Minibinder design review: an endonuclease domain-containing protein

The target was an endonuclease domain-containing protein from Bacteria candidate phyla.

Target sequence: MLRYSVTNRHTPKTKFAKTLRKRQTPGEKALWKAIRAKRFHGIKFRRQVPVGPYIADFLCVSKKIIIEIDGDSHCFANAKIHDRKREDYLRSEGFEVLRFGNGQTVESLENVLSQIYNAICKD

Starting binder sequence: QHFSPENERLEDEFDKELAKEFKKAKKNGESLDDFAKRILAKLEEYKKLVGNDPVHVKYLEDLATAKIDEYEEVDEALLAKAAKKNN

In silico complex, binder last:
């Protein structure tokens, strides 16, 4: 415990990523790395964007697409009730909502990206 | 949400500048601390250019953070290689 308190304090190099580490599941990290900075077909995505009372995991404003990465706690009954309310609200605002599992996103990233591409390229 | 077209152009310009600085730093073997200082200075410049609009500031910060994190991986590899060579 004592050696832990001296050498494991937040260092300057970890300060820059502090907010990202708070909310980054492995699936969210993998997807952001693939789509950030317009590296995915020149499409701009933003992360952790407030939309009304909710925070979208990823947002493409120009195509009105929201991507949600579901965590393990998603299976609880309260989570499913909130998901329906959340999706109803987001869709009422004109957004298309794509949902992927955390494990799915890590293990099948190419498939996830293909589904995102298909949504972006619809007429 | 408030997404100004002019501020979106500034965001894209910032990203291009980050890519240029990353390539230069990697070629010159720049330390993480020096790279981070330059990126943070450029971030503060662009925050002002977008009028400190929170939505655009958030995006700029996410890009800068990701670029610094990406360079941290490069810097760790460079330090490990230099330590072996100088032993």

All structures and mutation effects described here were computed, not measured by experiment.

Round 1. Y59Q replaced a tyrosine in binder helix 3 that lay against target K44 and R46. Predicted affinity diminished versus the starting design, which remained the parent sequence. The glutamine formed a hydrogen bond to the backbone of target F45, and the binder shifted, bringing its T65 and D69 to target R21. These contacts apparently could not replace an aromatic ring resting on long lysine and arginine side chains.

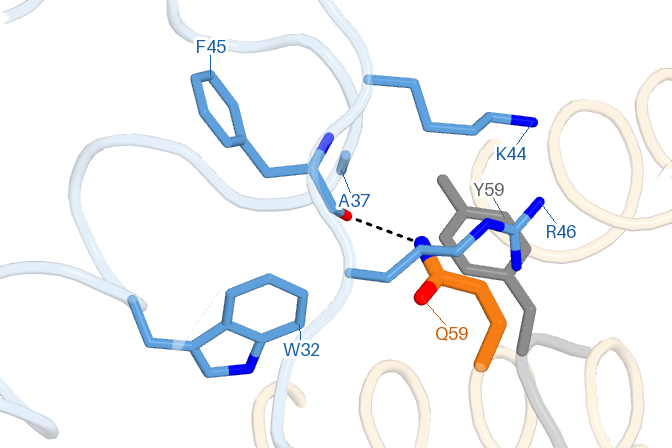
Y59Q, with the old side chain in gray, the new one in orange, and target W32, A37, K44, F45 and R46 in blue. The close-ups each come from a single predicted structure, whose polar contacts are dashed; the text goes by what most predictions agree on, which may be fewer bonds.

Round 2. E11Y+I68Y changed a helix 1 glutamate that formed salt bridges with target K44 and R46, and a helix 3 isoleucine with no stable target contact. In silico, affinity declined sharply relative to the parent sequence. The binder could not be placed reliably on the target. Loss of charge pairing was a plausible cause, although the mutations could not be judged separately.

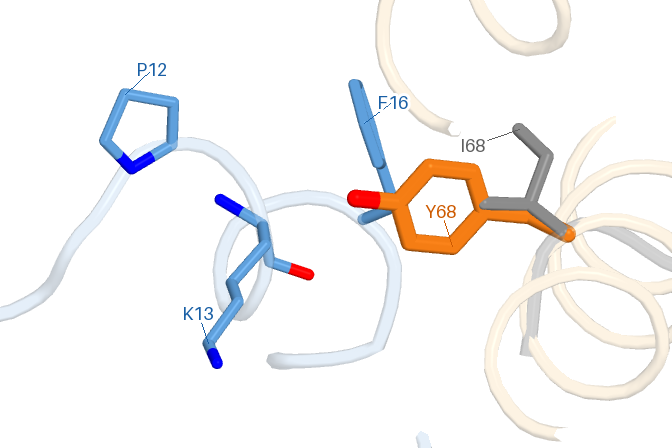
I68Y near target P12, K13 and F16, with the variant superimposed on the parent's pose.

Round 3. F3D+A66K altered a binder loop phenylalanine that touched target R46 and V61, and a helix 3 alanine set against target R36. Here the pair greatly lowered predicted binding. No dependable binding arrangement emerged. Removing the aromatic contact could have been responsible, as could placing a long, positive side chain beside an arginine.

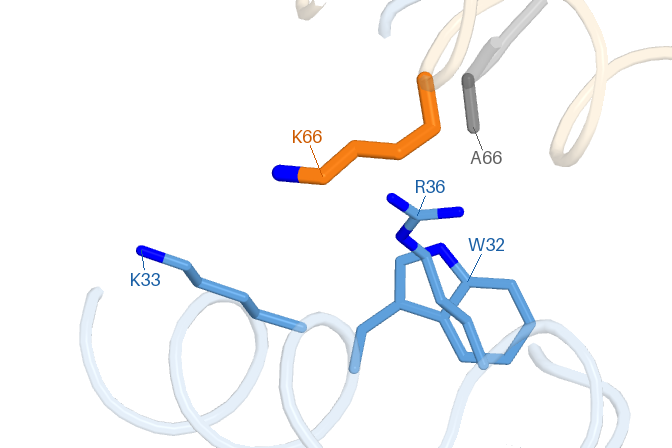
A66K with target W32, K33 and R36.

Round 4. E8Y+E11Y replaced two helix 1 glutamates, both paired with target K44 and R46; binder E8 also had a backbone hydrogen bond with that lysine. In this variant, the binder's modelled hold on the target was weaker. It adopted a different pose, with its Y8 against target V49, L59 and V61 and hydrogen-bonded to the backbone of target P50. Binder Y11 met target R46 through packing and a backbone hydrogen bond. The new contacts seemed a poor exchange for the salt bridges.

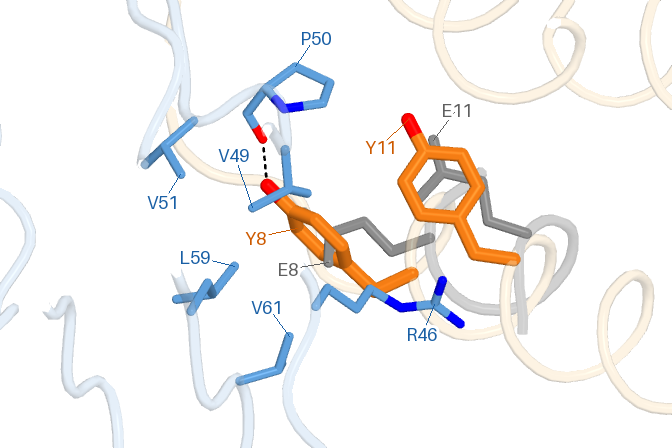
E8Y+E11Y near target R46, V49, P50, L59 and V61, with the old binder superimposed on the new pose.

Round 5. D62A removed a helix 3 aspartate that lay against target R47 and formed a salt bridge with it. The variant gave a large loss in predicted affinity. Its position on the target was uncertain, suggesting that the acid's pairing with the arginine had helped anchor the helix.

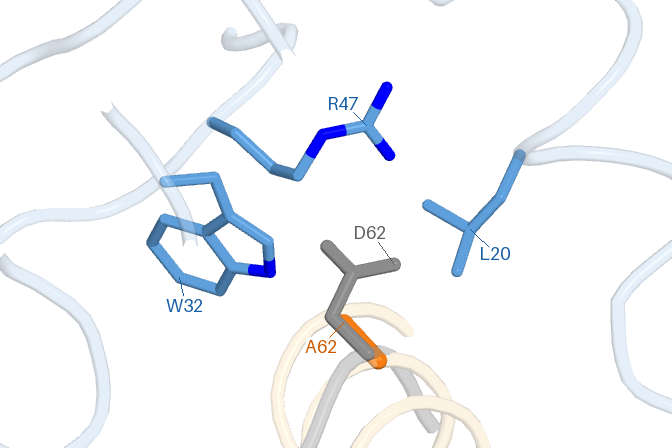
D62A overlaid on the parent's pose, with target L20, W32 and R47.

Round 6. D62L put leucine in place of the same binder aspartate, the partner of target R47. My read of the prediction was a probable large loss in affinity. Again, no reliable complex emerged. Since leucine offered more packing surface than alanine and also fared badly, the missing ingredient was probably the negative charge.

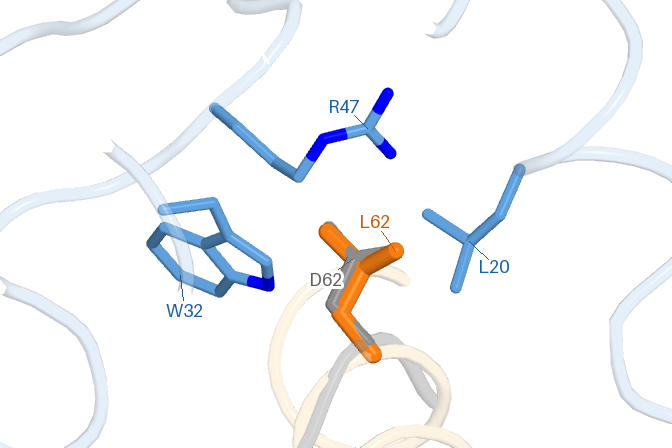
D62L overlaid on the parent's pose, beside target L20, W32 and R47.

Round 7. L18I+K58A changed a helix 1 leucine with no persistent target contact and a helix 3 lysine close to the similarly charged target R47. Predicted affinity improved over the parent sequence, and both mutations were carried forward. Neither new residue consistently touched the target, but the pose adjusted and binder D62 came against target W32. Relief of charge repulsion was a likely explanation, though a contribution from L18I could not be excluded.

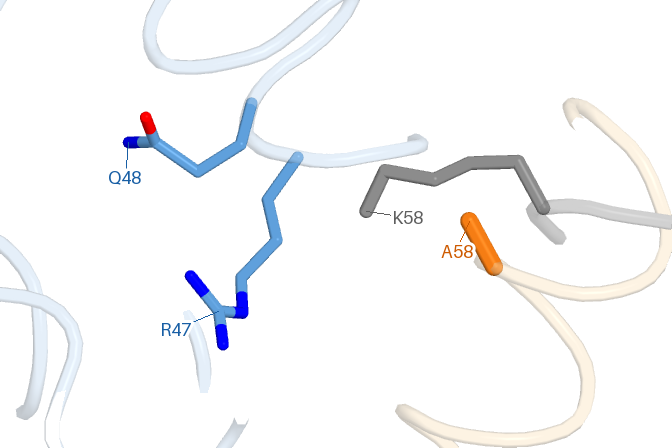
K58A with target R47 and Q48.

Round 8. L79F, made on the new parent sequence, enlarged a helix 3 leucine that had no regular partner on the target. In silico, affinity was about on par with the parent, and the mutation was not kept. The phenylalanine reached target R9. In a shifted pose, binder D33 and L40 touched target T11 and K13, respectively, and binder E72 paired with target K18. The added contacts did not explain the flat result.

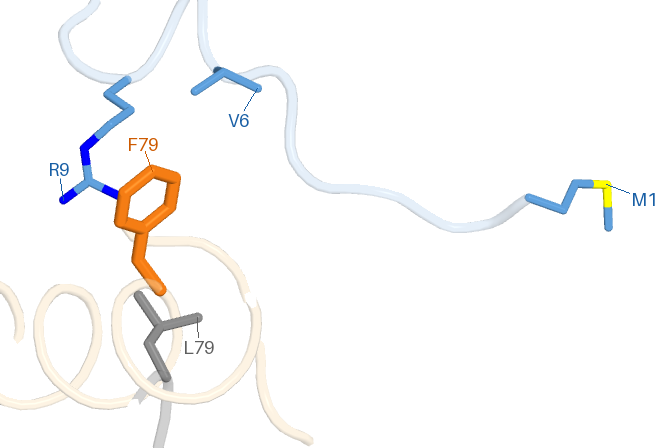
L79F with target M1, V6 and R9.

Round 9. Y59M+E76Q replaced the binder tyrosine resting on target K44 and R46, along with a helix 3 glutamate that made no lasting target contact. Here the mutations lowered predicted binding. Methionine kept the tyrosine's partners, but the binder moved and its E8 lost the salt bridge to target K44. As in round 1, a flexible chain may have supported this region less well than a ring, although E76Q was not tested alone.

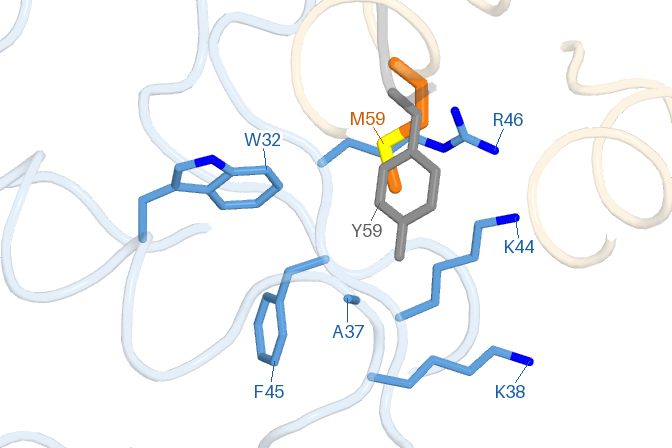
Y59M among target W32, A37, K44, F45 and R46.

Round 10. E76D shortened that same helix 3 glutamate, which had no settled contact with the target. The binder's predicted hold was essentially unchanged, and the parent sequence stayed. The aspartate formed a salt bridge with target R9, while binder S31, L32 and D33 gained contacts with target Y4, T14 and T11, respectively. Together with round 8, this suggested that extra contacts near the target's N-terminus were worth little.

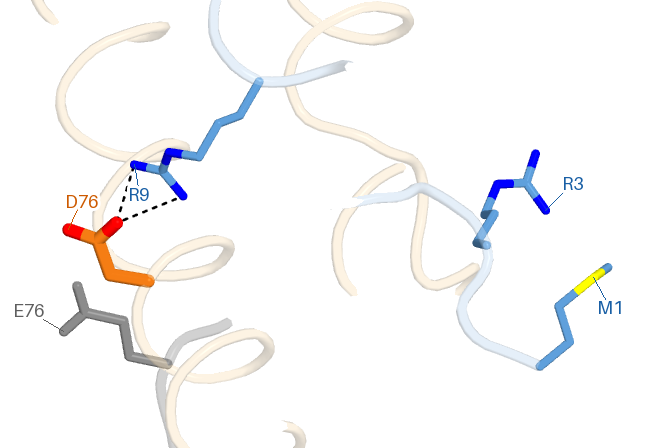
E76D with target M1, R3 and R9.

Round 11. D33I substituted a hydrophobic residue for a helix 2 aspartate that only grazed target K13. Predicted affinity was roughly retained, and the mutation was not adopted. The isoleucine just brushed target N8, and binder K67 no longer sat near the positive target R39. Position 33 seemed too peripheral for this change of chemistry to matter much.

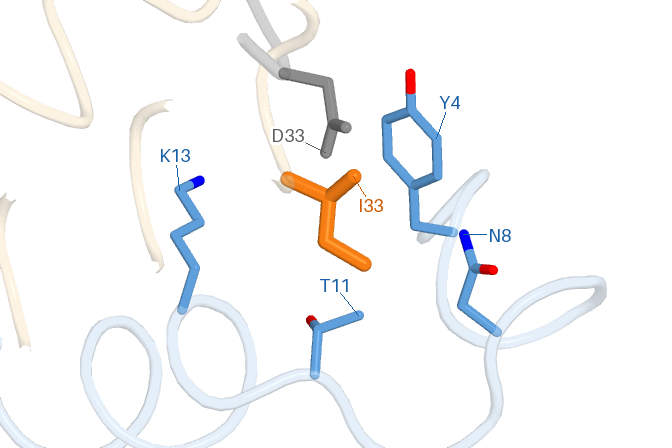
D33I with target Y4, N8, T11 and K13.

Round 12. Y59I+T65Y changed two helix 3 residues, the tyrosine against target K44 and R46 and a threonine against target L20. In silico, affinity fell far below that of the parent sequence. There was no trustworthy pose from which to read new contacts. The result fitted a preference for tyrosine at binder position 59, but added bulk at position 65 could also have disturbed the fit.

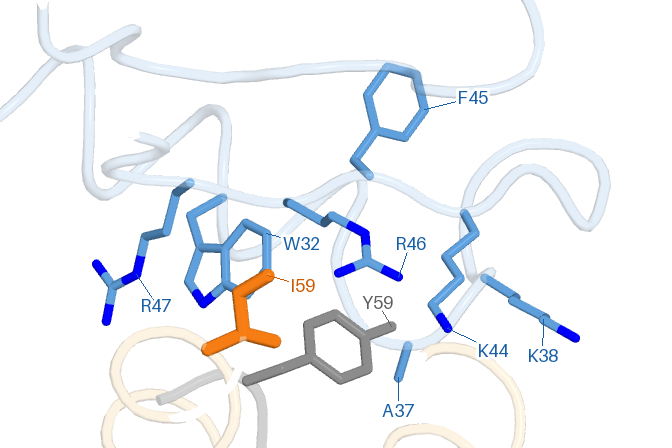
Y59I with target W32, A37, K44, R46 and R47.

Round 13. L63S exchanged a helix 3 leucine that contacted target A37 for a small polar residue. Here the mutation raised predicted binding, and it joined L18I+K58A in the parent sequence. Serine made only glancing contact with target R36, but the binder resettled, with its E72 and E73 forming salt bridges to target K18 and K33, respectively. Meanwhile, binder E8 lost its bridge to target K44, and binder K67 approached the like-charged target R36. The smaller side chain may have let the helix bring its acids closer to their partners.

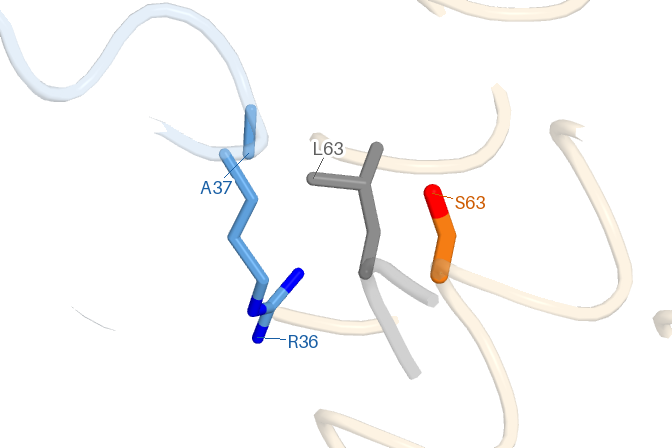
L63S with target R36 and A37.

Round 14. D12Y replaced a helix 1 aspartate that bridged target K38 and K44. In this variant, the binder's computed hold was much weaker than that of the updated parent sequence. Tyrosine lay against target K38 without pairing with its charge. As the pose moved, binder E8 lost its backbone hydrogen bond with target K44, and binder I68 and E72 parted from target A17 and K18. The aspartate had probably helped position the whole binder.

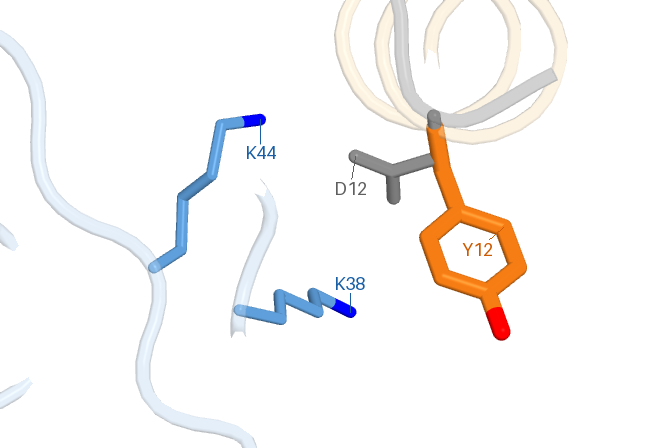
D12Y with target K38 and K44.

Round 15. A58E placed an acid on helix 3 where alanine had lightly touched target K22. The variant showed a large loss in predicted affinity. Glutamate formed a salt bridge with that lysine, binder D15 paired with target K38, and binder F3 reached target V49 and L59. However, the shift cost binder D15, Y59 and D62 their packing against target A37, R46 and R47, respectively. The new pairing may have drawn the binder away from more valuable contacts.

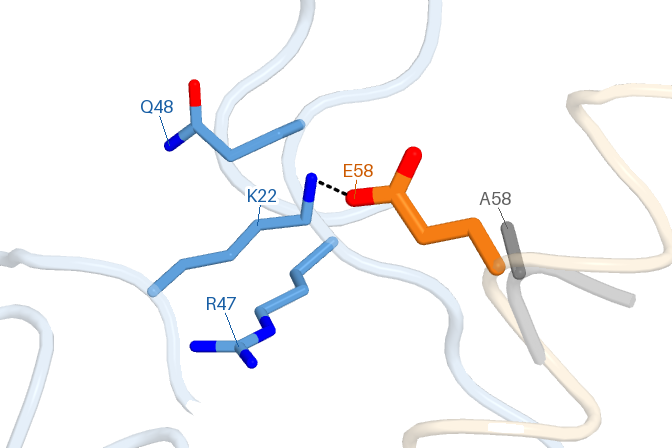
A58E with target K22, R47 and Q48.

Round 16. A66M lengthened the helix 3 alanine that sat against target R36. I read the prediction as a probable steep drop in affinity. Methionine touched both target W32 and R36, and the binder was displaced somewhat. The contacts alone did not account for the loss. One possibility, consistent with the lysine in round 3, was that a long side chain kept the helix from seating closely.

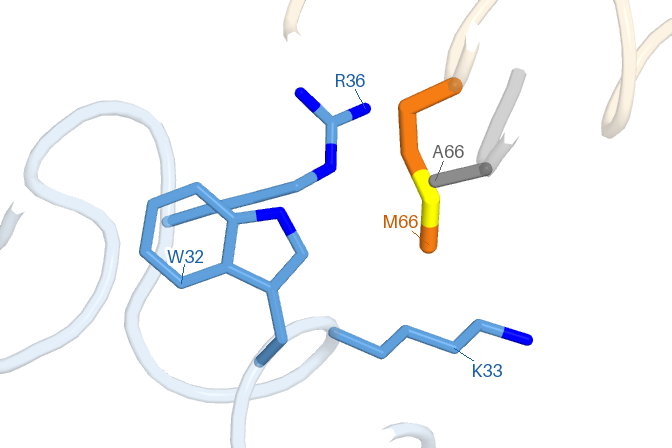
A66M with target W32, K33 and R36.

Round 17. D33Q+T65Q changed the helix 2 aspartate that skimmed target K13 and T14, and the helix 3 threonine resting on target L20 and R21. Predicted affinity diminished greatly versus the parent sequence. Binder Q33 brushed target H10 and F16, while Q65 kept only target L20. The altered pose added packing on target F16 and L59, but separated binder D15 from target A37 and binder E72 from target K18. The tolerance of D33I made T65Q the likelier cause, without proving it.

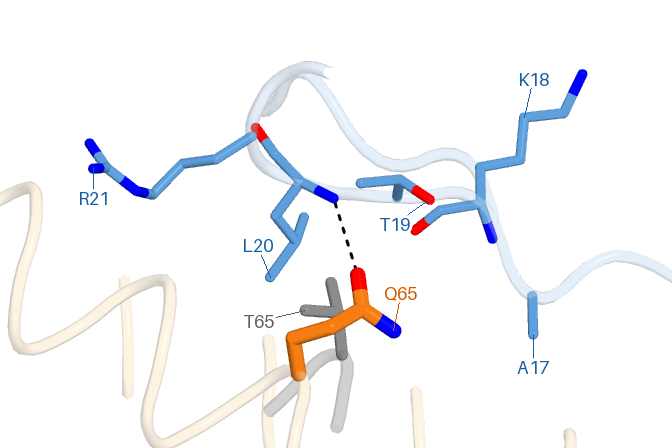
T65Q with target A17, K18, L20 and R21.

Round 18. E8F+E70H replaced a helix 1 glutamate that had a salt bridge to target R46 and a backbone hydrogen bond with target K44, and a helix 3 glutamate paired with target R36 and R39. In silico, affinity declined steeply relative to the parent sequence. The phenylalanine touched target V61, and the histidine found no stable partner. Binder D69 picked up target R36 as the pose shifted, but this apparently did not offset removing both acids.

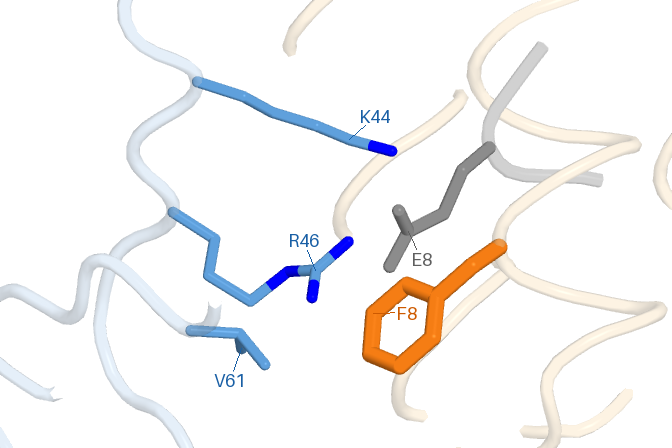
E8F with target K44, R46 and V61.

Round 19. E11M+D15Y changed two helix 1 acids, the glutamate paired with target K44 and R46 and an aspartate against target A37. Here the pair lowered predicted binding by a wide margin. The binder's placement was unresolved. Lost charge pairing would fit all the variants at position 11, though each also carried another mutation.

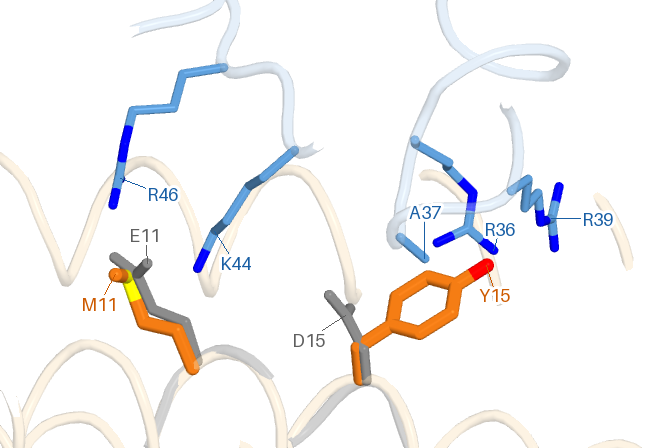
E11M+D15Y superimposed on the parent's pose, with target R36, A37, R39, K44 and R46.

The best design in the series was L18I+K58A+L63S. Its predicted binding was far better than that of the starting design, and its interface was modelled with confidence.

Final binder sequence: QHFSPENERLEDEFDKEIAKEFKKAKKNGESLDDFAKRILAKLEEYKKLVGNDPVHVAYLEDSATAKIDEYEEVDEALLAKAAKKNN

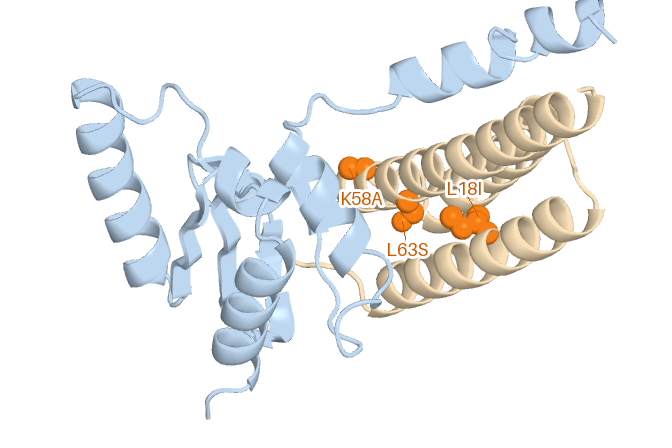
The whole final complex, with the target in pale blue, the binder in pale orange, and side chains that differ from the start as orange spheres.

Overall, the predictions favored a binder that met this lysine- and arginine-rich surface with acids. On helix 1, binder E8, E11 and D12 engaged the cluster of target K38, K44 and R46. On helix 3, binder D62 paired with target K22 and R47, D69 with target R21, E70 with target R36 and R39, E72 with target K18, and E73 with target K33. Single mutations supported the aspartates at positions 12 and 62 most directly. Aromatic packing complemented the charges, with binder Y59 on target K44 and R46 and, on less direct evidence, binder F3 on target R46 and V61.

Between these anchors, the predictions favored small side chains on helix 3: serine at 63, alanine at 58 and 66, and probably threonine at 65. They argued against trading the paired acids for hydrophobic or aromatic residues, replacing binder Y59, or lengthening position 66. Glutamate was disfavored at position 58, and probably lysine as well. Extra contacts near the target's N-terminus brought no clear predicted benefit, and a new salt bridge was no assurance of one when existing packing was lost with it.